The target, a GNAT family acetyltransferase from Turicibacter: MLQPYIEGELVYLSELKKEELPLLLELYEDEEFMEDFGYIEGVVQTYESLYTWYEELKLSEDEIFYSVYEKKTQEWIGFISLMDINEGEREGWLVIGLTQIKRGKGFGKEAMFYLINEAFHQGLTTIRLSVLSHNERAIRLYKKLGFKLEMIYPKEQFPNFFQVDIIELSLEETEFNSR

The starting design, a 72-residue minibinder: MRRRFAKRQLGTVYFDDGSYYIARLLAKKRLDDGRSVEVYLLDNDRVLIAVKEPGSFYVEIVATMPLEEFLR

The two are predicted to dock like this:
Amino acid sequence: MLQPYIEGELVYLSELKKEELPLLLELYEDEEFMEDFGYIEGVVQTYESLYTWYEELKLSEDEIFYSVYEKKTQEWIGFISLMDINEGEREGWLVIGLTQIKRGKGFGKEAMFYLINEAFHQGLTTIRLSVLSHNERAIRLYKKLGFKLEMIYPKEQFPNFFQVDIIELSLEETEFNSR
Amino acid sequence: MRRRFAKRQLGTVYFDDGSYYIARLLAKKRLDDGRSVEVYLLDNDRVLIAVKEPGSFYVEIVATMPLEEFLR
């Protein structure tokens, strides 16, 4: 079972709390952030949609969702999550989203490193993620962490939802531990 | 003939005609092949029955129906 609090050097991760939903909402209202995550213009979140989802999250057995805080400033800087955790296949799917101003400062790399390390310590052997093909900075980061190409989903496969191809990357525990 | 998809992001489901709804998860069951069958109540009083691949923000639509039909 993944720890509810994970402390790194630059950031710490703490399970999402109800009081943090306005911060998550603000992030999902950011147009630049949504270009990395939103595939269709006009999809919006509201406090009600987030609260509905949060109530489901509290009962979930296959997802954990962390707020990410910068230690120096104590600022909420985004989220990181492991979802669709499958104990039988020993795998889970990582999602990370940081505020635009906090990108490129090593916070994402550290948040991912500590969550992945915790996941492998808890018995998973594979971490997967999806990324839009135009998000070159994220792809470079994931490859530096040892993620490798697993699959490409052409944008034509999901008309009206994709602007670009979706890339699936994966990371095995043995590759993570060796570098 | 034609597979239909919806995008699910947090508590919102978005359909390819541009409509979207707050979705509450009523049931979820993992299949032997790793996919999940998920049943949602939408805030327009319709039920969505969907299949989700792990890690996807998209679900394949199996059926939609009014809530009263689902409860029969």
């Amino acid at each position: 079972m993944l720890q509810p609090y994970i402390e790194g050097e630059l950031v710490y991760l703490s399970e999402l709390k109800k009081e943090e939903l306005p911060l998550l909402l603000e992030l999902y209202e950011d147009e630049e952030f949504m270009e990395d995550f939103g595939y269709i213009e006009g999809v919006v979140q509201t406090y009600e949609s987030l609260y509905t989802w949060y109530e489901e999250l509290k009962l979930s057995e296959d997802e954990i969702f962390y707020s990410v805080y910068e230690k120096k400033t104590q600022e909420w800087i985004g989220f990181i999550s492991l979802m669709d955790i499958n104990e039988g296949e020993r795998e889970g799917w990582l999602v990370i989203g940081l505020t635009q101003i906090k990108r490129g400062k090593g916070f994402g790399k550290e948040a991912m490193f500590y969550l992945i390390n915790e996941a492998f310590h808890q018995g998973l052997t594979t971490i997967r993620l999806s990324v839009l093909s135009h998000n070159e900075r994220a792809i470079r980061l994931y490859k530096k962490l040892g993620f490798k190409l697993e699959m490409i989903y052409p944008k034509e496969q999901f008309p009206n939802f994709f602007q670009v191809d979706i890339i699936e990357l994966s990371l095995e525990e043995t590759e993570f531990n060796s570098r | 003939m034609r597979r239909r998809f919806a995008k699910r992001q947090l508590g919102t489901v978005y359909f390819d005609d541009g409509s979207y709804y707050i979705a509450r998860l009523l049931a979820k069951k993992r299949l032997d092949d790793g996919r999940s069958v998920e049943v949602y109540l939408l805030d327009n009083d319709r039920v969505l029955i969907a299949v989700k691949e792990p890690g996807s923000f998209y679900v394949e639509i199996v059926a939609t129906m009014p809530l009263e039909e689902f409860l029969r």

The site on the target includes a helical patch around Tyr28, Leu50 and Trp53, a loop running from Ile40 to Gln45, and loop aromatics Phe158, Phe161 and Phe162. Glu56, Asp62 and Asp84 supply negative charge. All complexes here are modeled, and the binding outcomes are predictions drawn from them rather than measurements.

Think of the first candidate, Gly11His, as a large predicted downgrade to binding. This binder loop glycine only grazes target Gln45, Ser49 and Trp53, yet histidine leaves the binder without a reliable placement. There may be no room for a ring.

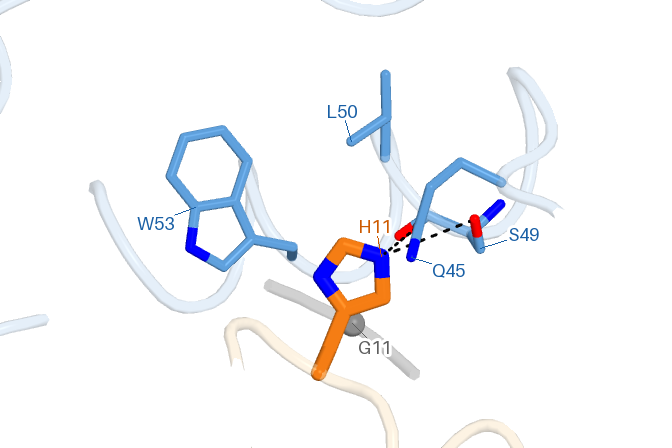
Gly11His, with the old residue gray, the new one orange, and target Gln45, Ser49, Leu50 and Trp53 blue. Dashes in these pictures mark polar contacts in a single prediction; the text goes by what most predictions agree on, which may be fewer bonds.

So, Gly11Met versus the best design so far: the variant is predicted to bind far more weakly. Even a flexible side chain yields no dependable pose, suggesting that the loop needs glycine's small size or backbone freedom.

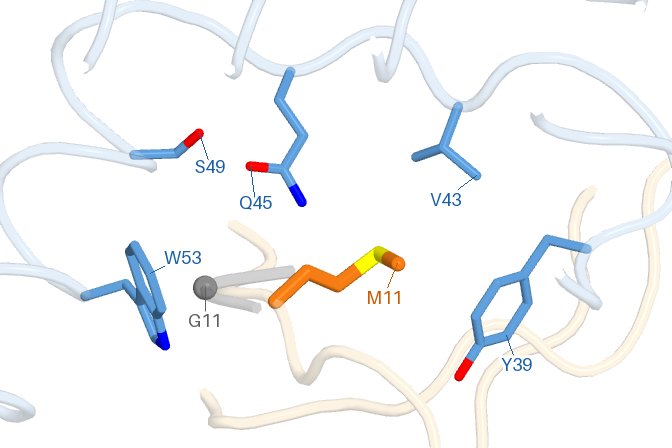
Gly11Met beside target Gln45, Ser49 and Trp53.

What happens to predicted binding with Tyr14His is that it falls sharply. On the binder's second strand, tyrosine rests against target Ile40, Val43 and Phe161. Histidine keeps only Val43, and binder Leu10 loses its packing against target Gln45. A polar ring probably suits this greasy patch poorly.

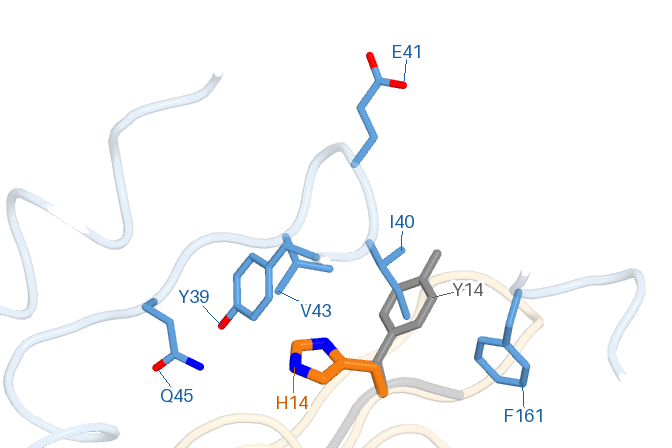
Tyr14His near target Ile40, Val43 and Phe161.

It seems from the modeling that Ile22Lys binds less strongly than the best design so far. This third-strand isoleucine lies along target Glu48, Ser49 and Thr52. Lysine trades that packing for a salt bridge to Glu48, while binder Tyr20 loses target Val44. The charge pair apparently cannot repay the lost fit.

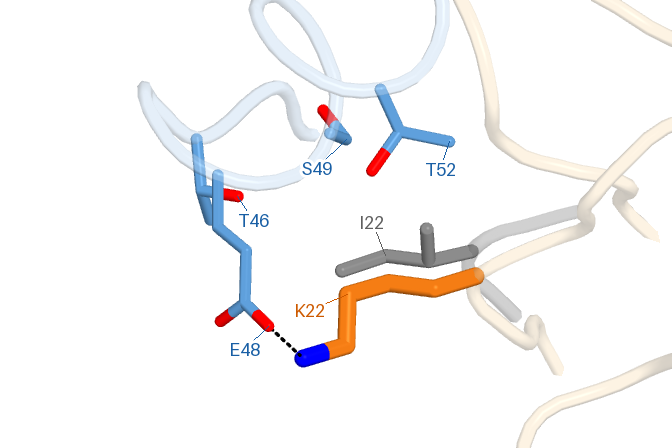
Ile22Lys with target Glu48, Ser49 and Thr52.

Introduced into the binder, Ala6Gln gives a predicted affinity that is badly compromised. The first-strand alanine just brushes target Phe161, and glutamine leaves the pose uncertain. Crowding is possible, but the contacts do not settle the cause.

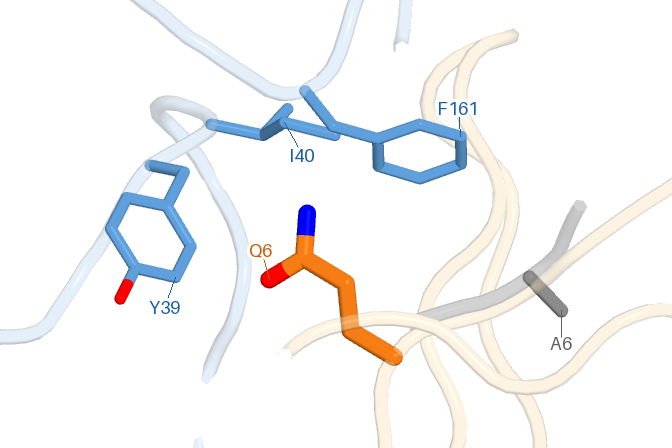
Ala6Gln laid onto the earlier pose, near target Tyr39, Ile40 and Phe161.

Think of Tyr58Val as a predicted upgrade to binding. On the binder's sixth strand, tyrosine meets target Phe161 and Phe162, whereas valine meets Phe158 and Phe162. A compact hydrophobic group may nestle more easily among these rings. This becomes the best design so far.

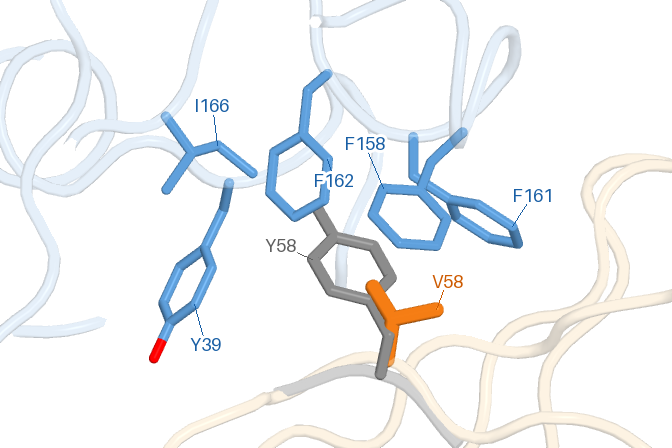
Tyr58Val among target Phe158, Phe161 and Phe162.

So, Arg30Glu versus that design: the variant is expected to bind more weakly. The third-strand arginine forms a salt bridge with target Asp62, hydrogen-bonds to the Ile85 backbone and leans on Asn86. Glutamate offers only a hydrogen bond to Asn86, and its charge likely suits this acidic area poorly.

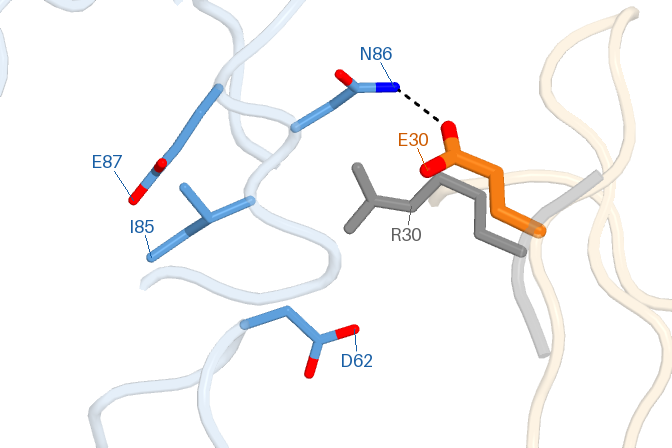
Arg30Glu with target Asp62, Ile85 and Asn86.

With Lys52Gln, predicted binding goes down. The fifth-strand lysine's salt bridge to target Asp84 becomes a neutral hydrogen bond, so the charge itself appears useful. As in the previous candidate, binder Phe57 also loses target Val95.

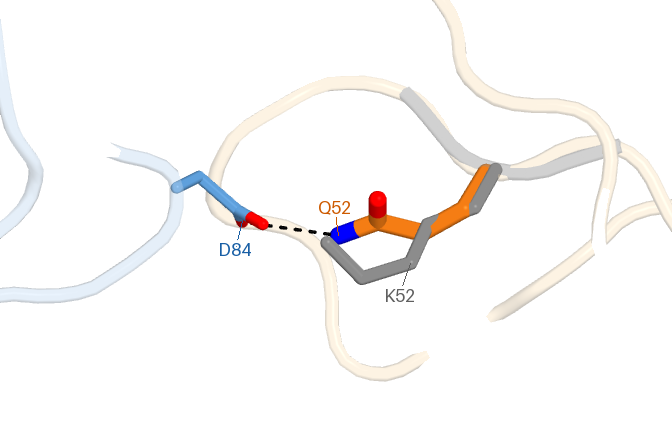
Lys52Gln facing target Asp84.

Leu10Asp seems, in the model, to bind far less strongly than the best design so far. The loop leucine sits against target Tyr28, Gln45, Leu50 and Trp53. Aspartate makes hydrogen bonds with Gln45, Ser49 and Leu50, but loses the packing against Leu50 and Trp53. Burying a charge here probably costs more than those bonds return.

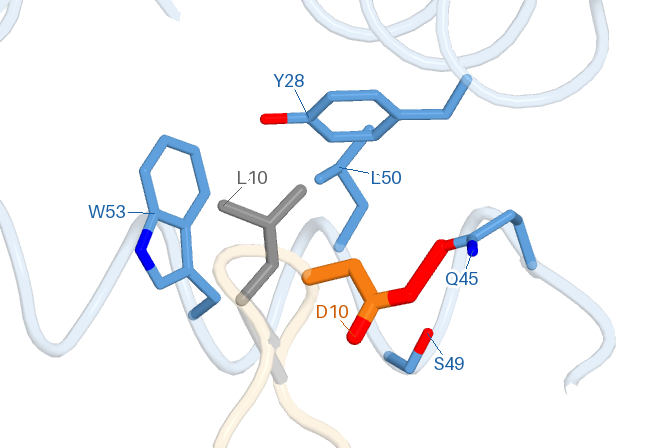
Leu10Asp amid target Tyr28, Gln45, Ser49, Leu50 and Trp53.

Introducing Gly55Asp severely compromises predicted affinity. This binder loop glycine hydrogen-bonds through its backbone to target Asp84, and the variant has no trustworthy pose. Charge repulsion, added bulk or a strained loop could each be responsible.

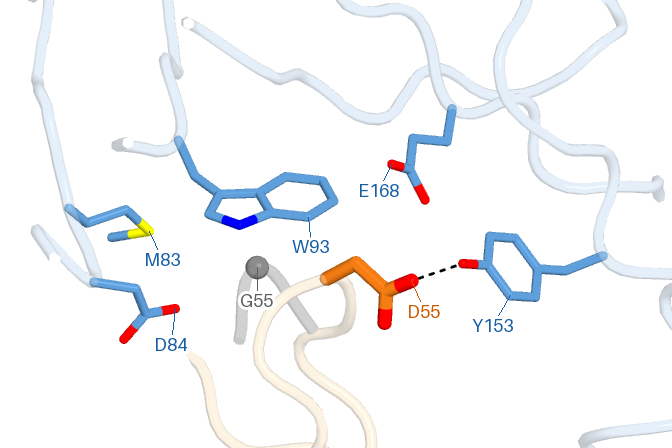
Gly55Asp near target Met83, Asp84 and Trp93.

Think of Phe5Tyr+Thr12Leu+Tyr14Leu as a predicted upgrade. On the first strand, Tyr5 keeps target Phe158 but gives up Phe161. On the second, Leu12 replaces a hydrogen bond to target Gln45 with packing against Gln45 and Ser49. Tyr14, which in the best design so far touches target Val43 and hydrogen-bonds to Gln45 and the Val44 backbone, becomes a leucine resting on Ile40 and Val43.

Elsewhere, binder Gln9 gains a hydrogen bond to target Gln45, and binder Leu10 reaches target Leu24. Better hydrophobic fit may explain the gain, though no single mutation can take the credit. All three carry forward alongside Val58.

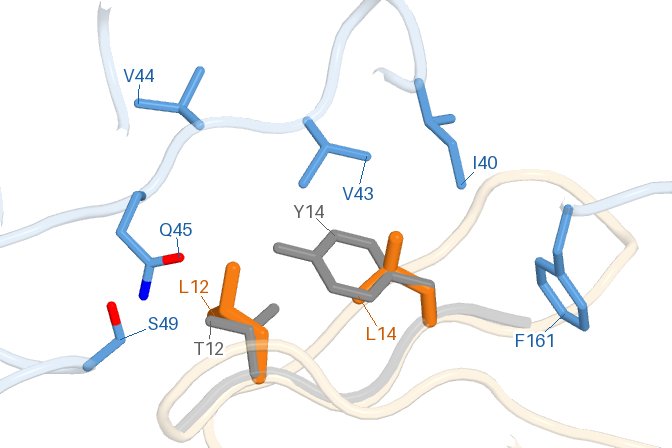
Thr12Leu+Tyr14Leu beside target Ile40, Val43, Gln45 and Ser49.

So, Arg8His versus this new best design: predicted binding is far weaker. The first-strand arginine forms a salt bridge with target Glu56, and with histidine no convincing pose emerges. Shorter and mostly uncharged, histidine probably cannot replace that link.

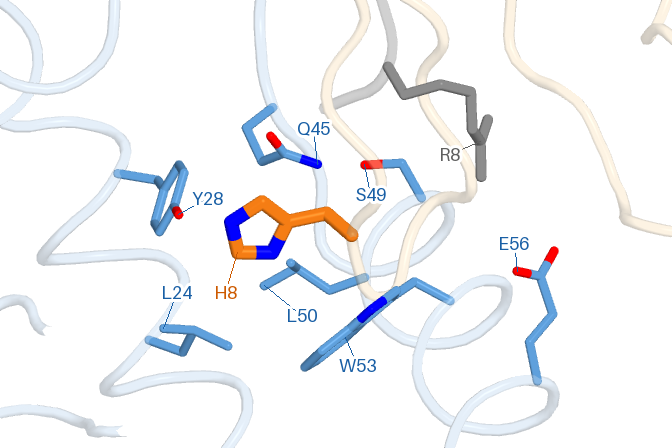
Arg8His laid onto the earlier pose, near target Trp53 and Glu56.

What happens with Pro54Ile is that predicted binding drops steeply. The loop proline rests on target Trp93, while isoleucine meets Tyr153 and Phe158 instead. Binder Gly55 loses its hydrogen bond to target Asp84, and binder Glu38 ends up near that same negative residue. Proline's rigidity may hold the loop in place.

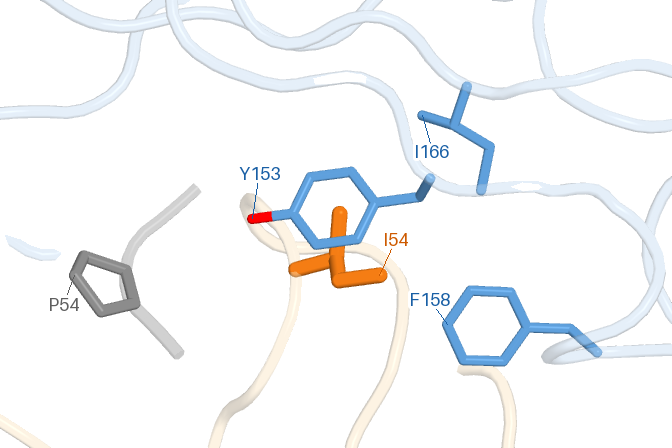
Pro54Ile, with the old binder laid onto the new pose, near target Tyr153 and Phe158.

Gly11Met, now made in the updated design, again seems to bind far less strongly in the model. Glycine lightly touches target Ser49 and Trp53, and methionine again leaves no reliable pose. The nearby leucines evidently do not lift the restriction.

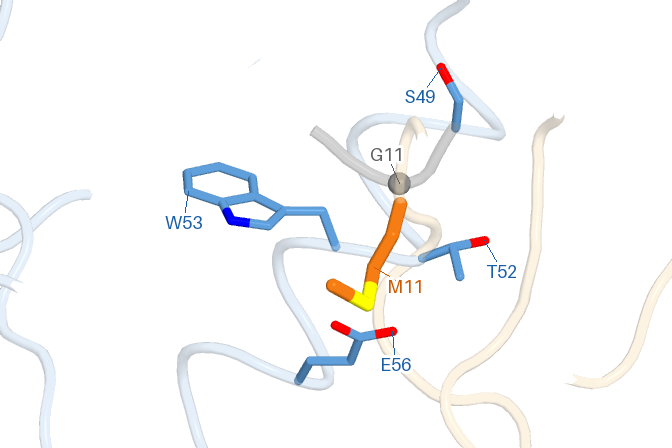
Gly11Met laid onto the earlier pose, near target Ser49 and Trp53.

Introduced into the binder, Leu14Ile gives a predicted affinity that is roughly conserved. Both side chains contact target Ile40 and Val43, suggesting that this patch accepts either branching pattern. Leucine stays.

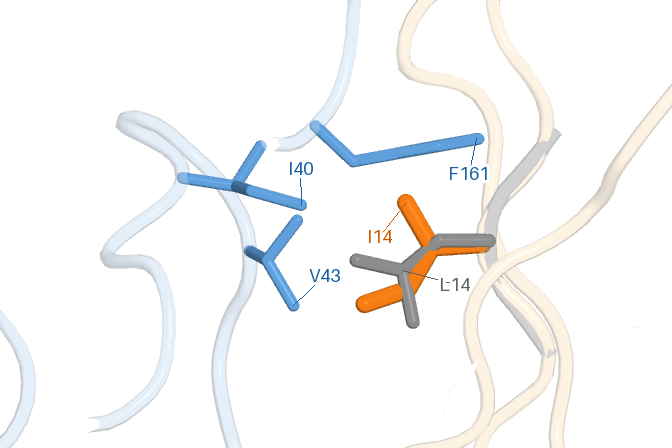
Leu14Ile against target Ile40 and Val43.

Think of Asp16Val as a large predicted downgrade. The loop aspartate touches target Asn160, whereas valine makes no lasting contact. The binder shifts, losing Gln9's hydrogen bond to target Gln45 and the packing of Leu10 on target Leu50 and Leu12 on target Gln45. Aspartate may help shape the loop, since its own contact hardly explains the loss.

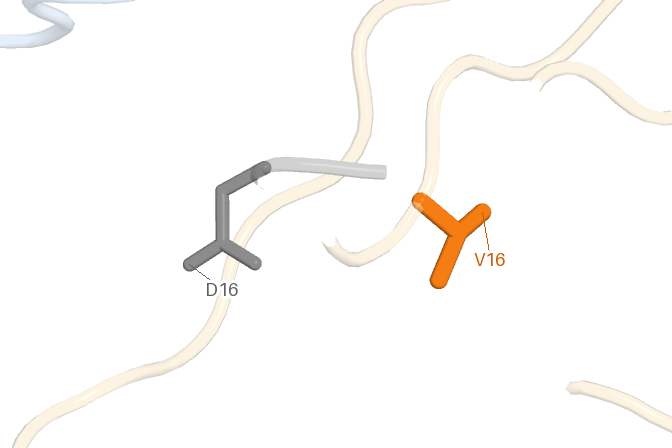
Asp16Val, with the old binder laid onto the new pose and no target residue close enough to draw.

The best design overall carries Phe5Tyr+Thr12Leu+Tyr14Leu+Tyr58Val, and is predicted to bind far better than the start, with a confidently modeled interface.

Its sequence: MRRRYAKRQLGLVLFDDGSYYIARLLAKKRLDDGRSVEVYLLDNDRVLIAVKEPGSFVVEIVATMPLEEFLR

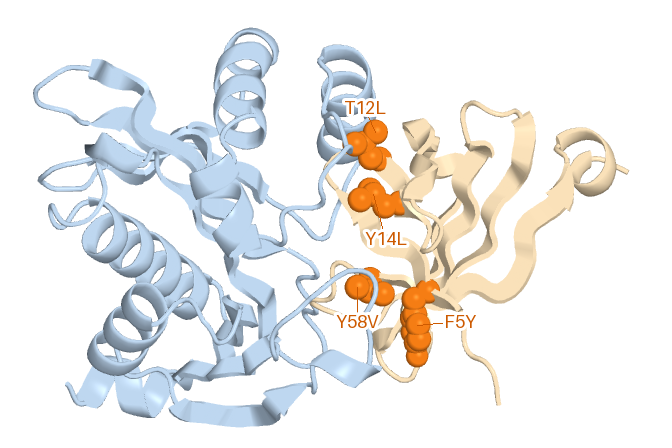
The final complex, with the target pale blue, the binder pale orange and the changed side chains as orange spheres.

For this target, the predictions favor aliphatic packing at several binder positions: Leu10 against target Tyr28, Leu50 and Trp53, leucine or isoleucine at 14 against Ile40 and Val43, Ile22 along the Glu48 to Thr52 helix, and Val58 among the phenylalanines. Tyr5 and Leu12 are supported only as part of a combination. Positive charge is favored at binder Arg8, Arg30 and Lys52, facing target Glu56, Asp62 and Asp84 respectively.

The predictions also favor keeping binder Ala6 and Gly11 small, and preserving Asp16, Pro54 and Gly55 in their loops. They weigh against placing negative charge beside the target's aspartates, trading hydrophobic packing for a polar or charged side chain, and assuming that a residue with little contact has room to grow.